Changing a minibinder against a DUF721 domain-containing protein

The target is a bacterial DUF721 domain-containing protein.

Target sequence: MKRTDPKSVNQIIDEYLSHEGLTTTVDEQRAAYLWPEVVGHVINRYTTRRYVDKGVLHVYISSAPLKQELSFCRERLTADINAAIGRPVLTGIVIH

Starting binder sequence: HHEGEEESKERIRRRIIRAALRMFIVFDELVELQSQPNPDREIIRRLERRLERLERAFRRLAAQ

Computed backbone of the complex, before any changes:
Amino acid sequence: MKRTDPKSVNQIIDEYLSHEGLTTTVDEQRAAYLWPEVVGHVINRYTTRRYVDKGVLHVYISSAPLKQELSFCRERLTADINAAIGRPVLTGIVIH
Amino acid sequence: HHEGEEESKERIRRRIIRAALRMFIVFDELVELQSQPNPDREIIRRLERRLERLERAFRRLAAQ
């Protein structure tokens, strides 16, 4: 029995999104969605808000020591999220 | 009248964006599970069915 072809499904979505000019919008929402996966469950419990605006992921962290630690990792976290999407969606992360 | 149509088109567009995001999420999960040495067949079947339903919903929205 043949499985659904994941490459074909992604191609259909990507073609439609590109044609309608929605690729950036969807990619930015994917980037924000990936934050918990990249930082892990424990750190994500301190994340109170997250969104992407103009290629920058904004995260709000309720712990001052954690903000400091995450600030040292901004470039690595940016690269990890972009790698997961497969495109350079983020240019940076701002930690509030 | 024409304001109602613009709001309806924006609502459809937001639904398309959400559907596409959900499809990417399910797709990424399938790729992860299929890369494991002994993947749970039952979970893979459920995700494949979910992806098929999302694709049909996406196509209906895109056709409007």
């Amino acid at each position: 029995m043949k499985r659904t072809d994941p490459k074909s499904v992604n191609q259909i979505i990507d073609e439609y999104l590109s044609h309608e000019g929605l690729t950036t919008t969807v990619d930015e929402q994917r980037a924000a969605y990936l934050w918990p996966e990249v930082v892990g469950h424990v750190i994500n419990r301190y994340t109170t808000r997250r969104y992407v605006d103009k290629g920058v992921l904004h995260v709000y962290i309720s712990s001052a020591p954690l903000k400091q630690e995450l600030s040292f990792c901004r470039e690595r976290l940016t690269a990890d999220i972009n790698a997961a999407i497969g495109r350079p969606v983020l240019t940076g992360i701002v930690i509030h | 009248h024409h304001e109602g149509e613009e709001e309806s088109k924006e609502r459809i567009r937001r639904r398309i964006i959400r559907a596409a995001l959900r499809m990417f999420i399910v797709f990424d999960e399938l790729v992860e599970l299929q890369s494991q040495p002994n993947p749970d067949r039952e979970i893979i079947r459920r995700l494949e069915r979910r992806l098929e339903r999302l694709e049909r919903a996406f196509r209906r929205l895109a056709a409007q």

All structures and outcomes here are computed by a model, and none is measured in an experiment.

The first variant changes I to E at position 16 and E to R at position 48. It is predicted to be a much weaker binder than the starting design. I16, in the binder's first helix, packs against target Y16, while E48, in the second, only grazes target T4. The model cannot place the variant reliably. Putting a charge against the aromatic ring is a plausible cause, though the two changes are not separated.

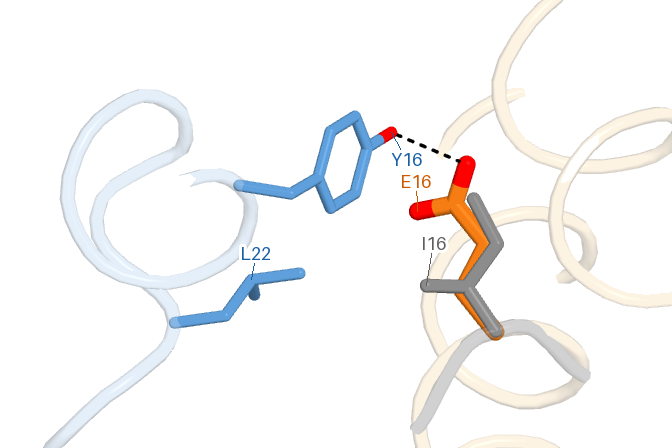
I to E at binder position 16 with target Y16 and L22, showing the old side chain in gray, the new one in orange and target residues in blue. Each close-up shows one of several predicted models, with close polar atoms joined by dashes; a bond that most other predictions lack is treated as absent in the text.

The next variant changes A to F at position 20 and F to Y at position 24. Its predicted affinity falls sharply relative to the starting design. Binder A20 sits against target L17, and F24 lies among target N10, I13, L17, V26 and R30. No dependable bound structure emerges. Both changes add bulk to neighboring turns of the first helix, so crowding may be responsible.

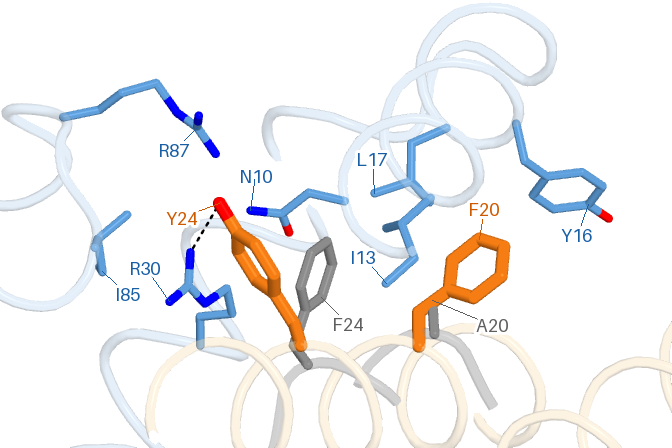
A to F at position 20 and F to Y at position 24, with target residues including N10, I13, L17 and R30.

From what the model says, changing E to D at position 5 and R to E at position 45 likely has little effect on binding. Neither binder position makes lasting contact with the target before or after, which probably explains why even a charge reversal is tolerated. The starting design is kept.

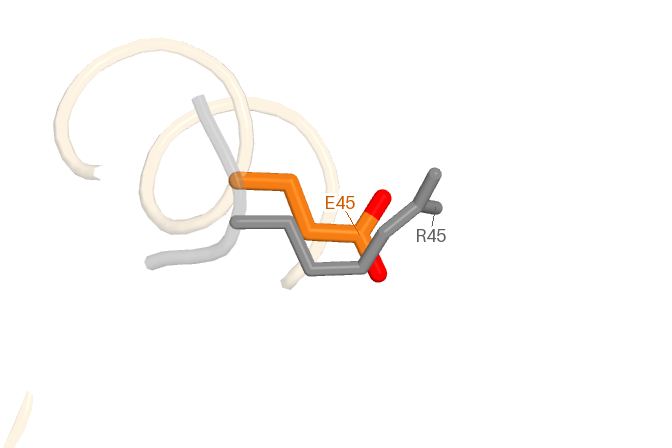
R to E at position 45, with no target residue near enough to draw.

With E to Q at position 48, the modelled result is parity with the starting design. Binder E48 brushes target T4, and the uncharged Q48 has no consistent contact. That light touch appears to contribute little, and the change is not kept.

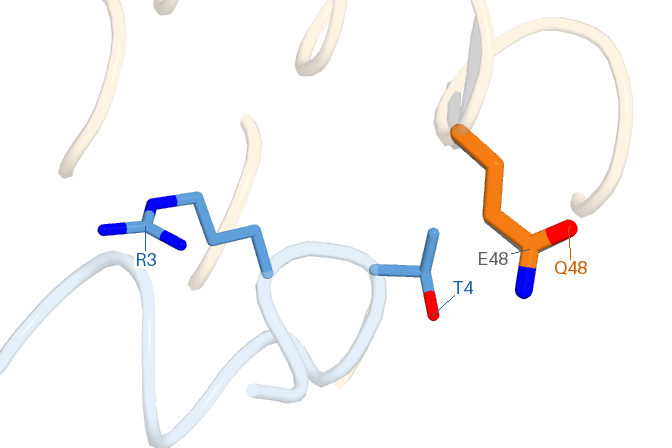
E to Q at position 48, with target R3 and T4.

A binder with F to Y at position 58 is predicted to be far weaker than the starting design. F58 reaches from the second helix to pack against target Y16, and with tyrosine there the model finds no convincing complex. The only addition is a hydroxyl group, which may lack room or be buried without a hydrogen-bond partner.

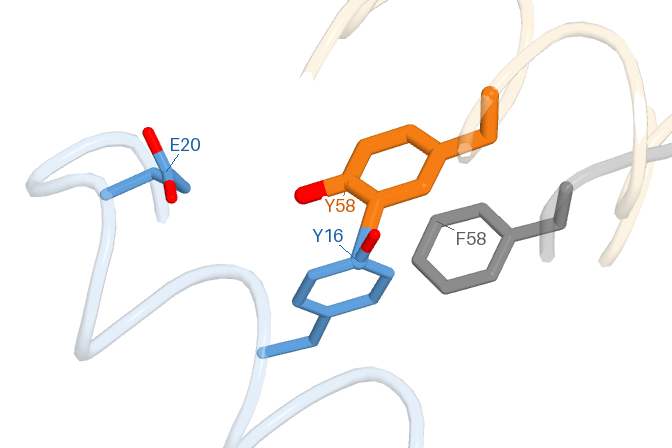
F to Y at position 58, with target Y16 and E20.

For the variant with F to I at position 27, predicted affinity rises greatly. Binder F27, in the first helix, packs against target P6 and N10. I27 keeps these contacts and adds target V9, while binder L30 and V31 now also meet P6. The compact, branched side chain seems to let this stretch of helix settle more closely on the target. This becomes the best design so far.

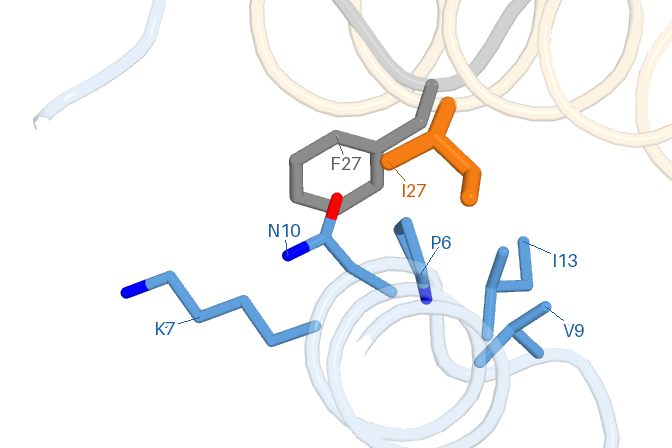
F to I at position 27, with target P6, K7, V9, N10 and I13.

According to the model, A to I at position 62 likely leaves binding about the same. Both side chains, near the end of the second helix, rest on target Y16, so the extra bulk finds no new partner. A salt bridge appears between binder D28 and target R30, but brings no evident benefit. A62 stays.

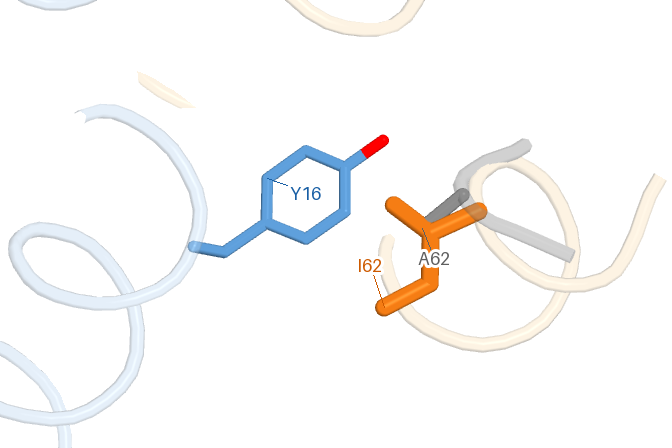
A to I at position 62, with target Y16.

Changing I to W at position 25 and A to L at position 62 gives a computed loss in binding relative to the best design so far. Binder W25 packs on target Y33 as I25 did, L62 stays on target Y16, and the bridge from binder D28 to target R30 forms again. These contacts do not explain the loss. Since position 62 tolerates the similarly sized isoleucine, the bulky tryptophan is the likelier cause, though it is not tested alone.

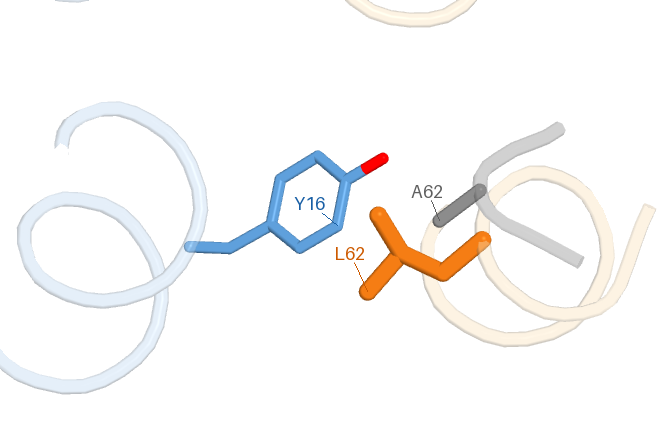
A to L at position 62, with target Y16.

A binder with L to P at position 21 and F to V at position 58 is predicted to be much weaker than the best design so far. Binder L21 lies against target Q29 and R30, and F58 against target Y16, but the variant's position on the target is uncertain. Either change could be responsible: proline disrupts backbone hydrogen bonding within a helix, and valine offers much less packing surface than an aromatic ring.

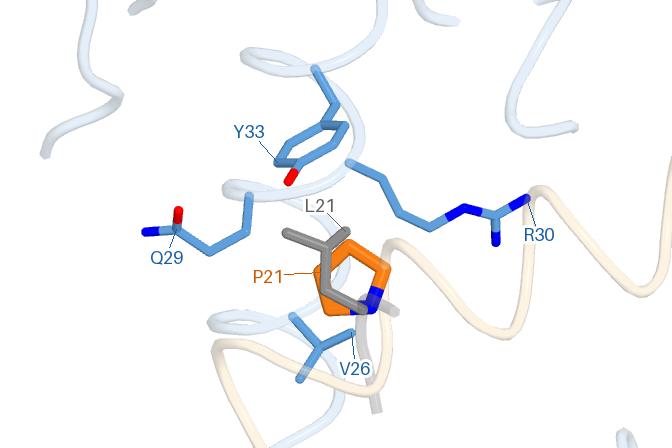
L to P at position 21, with target V26, Q29, R30 and Y33.

For the variant with L to V at position 21 and E to G at position 55, predicted affinity rises. Binder V21 keeps target R30 and trades Q29 for V26. In the second helix, G55 gives up the faint contacts of E55 with target R3 and V9. Binder A20 also reaches target V26, and binder D28 pairs with target R30. Smaller side chains may allow a closer fit, although neither change can be credited alone. Both are carried forward in the new best design so far.

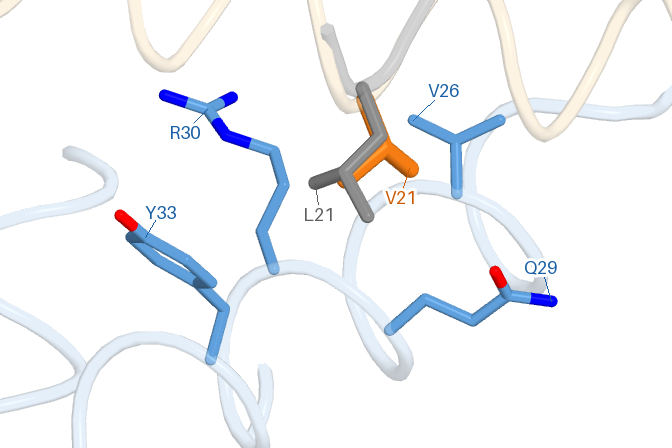
L to V at position 21, with target V26, Q29, R30 and Y33.

From what the model says, F to K at position 24 with I to Y at position 27 likely diminishes binding. In the best design so far, F24 packs against target N10, I13, D14, L17, V26 and R30. K24 exchanges most of that packing for a hydrogen bond to N10 and a salt bridge to D14, while lying against the like-charged R30. Binder Y27 keeps target P6 and N10 but touches K7 in place of V9. Target P6 loses binder V31 and gains L51. The loss could come from either position.

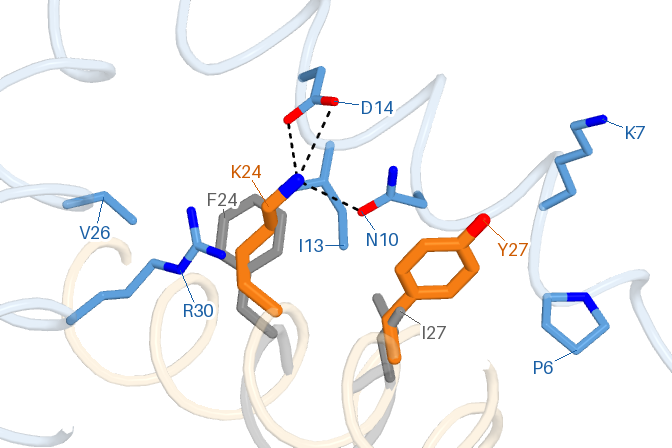
F to K at position 24 and I to Y at position 27, with target residues including P6, N10, D14 and R30.

Combining F to K at position 24 with I to A at position 25 gives a modelled gain in binding over the best design so far. Binder K24 again bonds to target N10 and D14 beside R30, and A25 still touches target Y33. Binder I17 gains target Q29, while V21 leaves target V26 for Q29 and Y33. Lysine can evidently suit this partly polar site, and alanine may let the helix approach Y33, but their separate effects are unknown. The comparison points to Y27 as a likely problem in the previous variant. K24 and A25 both enter the best design so far.

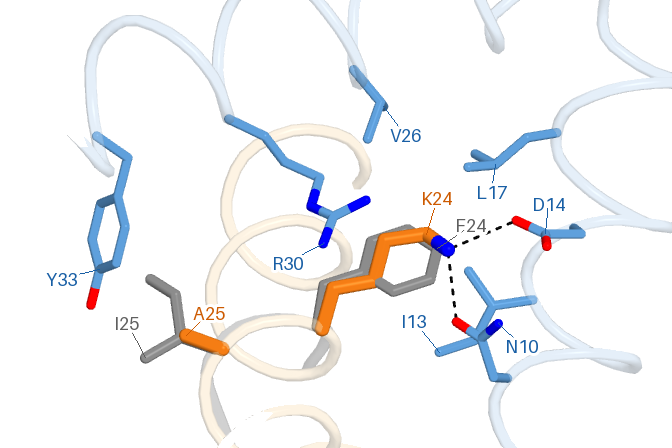
F to K at position 24 and I to A at position 25, with target residues including N10, D14, R30 and Y33.

A binder with I to F at position 27 and A to V at position 62 is predicted to be far weaker than the best design so far. Binder F27 touches target P6, K7 and N10 but misses V9, and P6 again exchanges binder V31 for L51. Binder V62 rests on target Y16 as alanine did. The resemblance to the Y27 variant suggests that a ring at position 27 shifts the packing unfavorably.

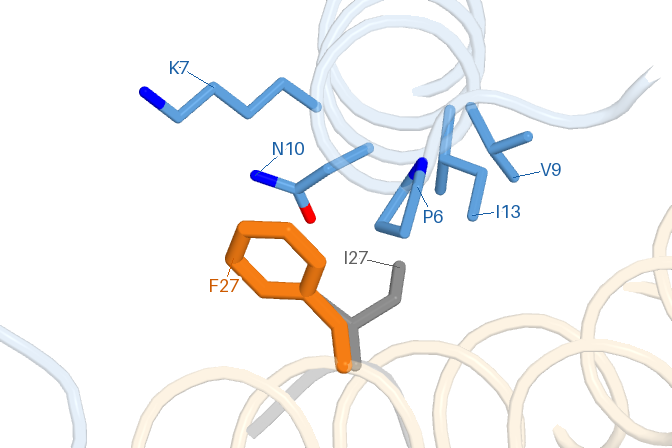
I to F at position 27, with target P6, K7, V9, N10 and I13.

For the variant with I to F at position 27 and R to L at position 59, predicted affinity falls. Binder F27 again trades target V9 for K7, and binder L51 replaces V31 on target P6. Position 59, in the second helix, has no persistent target contact as either residue. The contacts do not show why this loss is milder than the previous one.

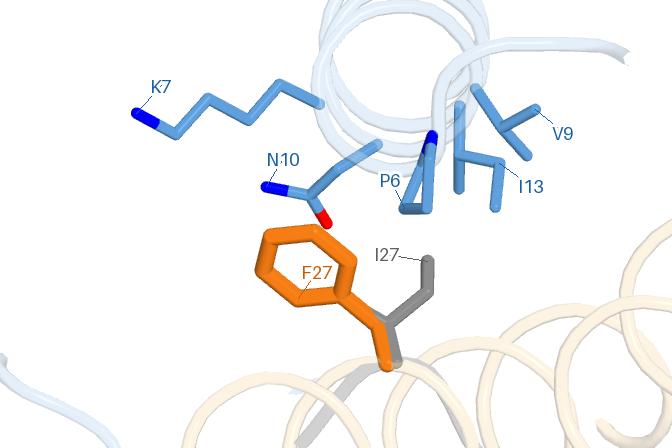
I to F at position 27, with target residues including P6, K7 and V9.

By the model's account, I to F at position 27 with E to K at position 48 likely diminishes binding greatly. Binder E48 makes no regular contact in the best design so far, whereas K48 reaches target P6, as does binder L51. These additions apparently do not make up for F27 missing target V9 and binder V31 leaving P6.

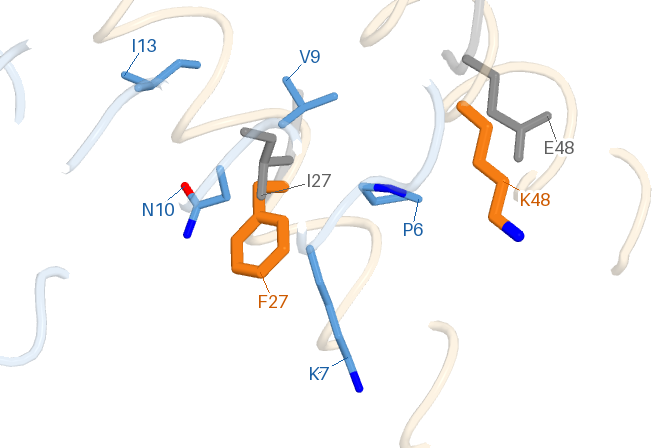
I to F at position 27 and E to K at position 48, with target P6, K7, V9, N10 and I13.

With I to F at position 27 alone, the computed result is a large loss in binding relative to the best design so far. Binder F27 keeps target P6 and N10 but loses V9, and binder V31 comes off P6. This undoes the earlier change to isoleucine and shows that phenylalanine is enough to cause a predicted loss, whatever its companions contribute in the preceding variants.

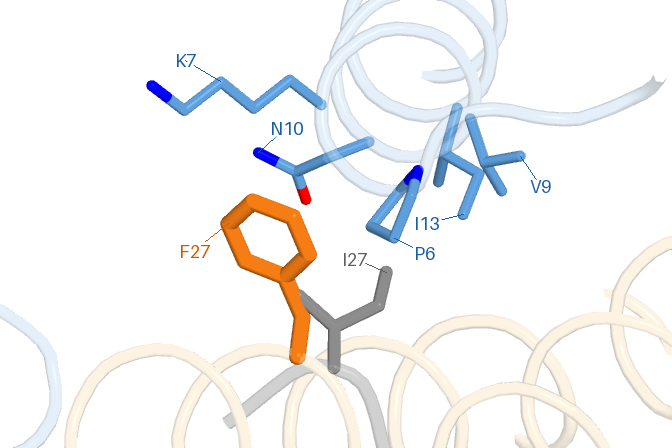
I to F at position 27, with target residues including P6, V9 and N10.

The best design overall carries L to V at position 21, F to K at position 24, I to A at position 25, F to I at position 27 and E to G at position 55. It is predicted to bind far better than the starting design, and its interface is modelled with confidence.

Final binder sequence: HHEGEEESKERIRRRIIRAAVRMKAVIDELVELQSQPNPDREIIRRLERRLERLGRAFRRLAAQ

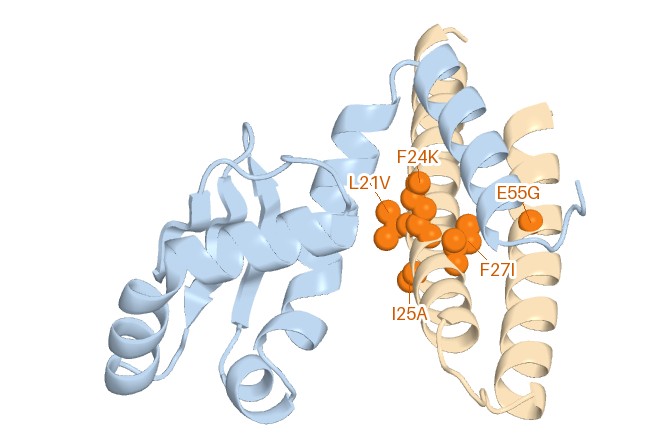
The final complex, with the target in pale blue, the binder in pale orange and side chains that differ from the start as orange spheres.

The predictions favor a binder whose first helix lays compact hydrophobic side chains along the target's helices. The clearest preference is for isoleucine at position 27, against target P6, V9 and N10, supported by binder L30 and V31 on P6 and L51 on V9. Target Y16 is best left with binder I16 and F58, while alanine suffices at position 62. Binder R13, I17, A20 and M23 between them cover target I13, L17, L22, T25 and V26.

Near target Q29, R30 and Y33, the favored design has small residues, V21 and A25. Binder K24 bonds to target N10 and D14, and binder D28 pairs with target R30. Positions 21, 24, 25 and 55 improve the design only in paired changes, so their individual value remains uncertain.

The predictions argue most directly against phenylalanine at position 27 and tyrosine at position 58. With less certainty, because they come in pairs, they also disfavor a negative charge at position 16, added bulk at positions 20 and 25, proline at position 21, tyrosine at positions 24 and 27, and valine at position 58.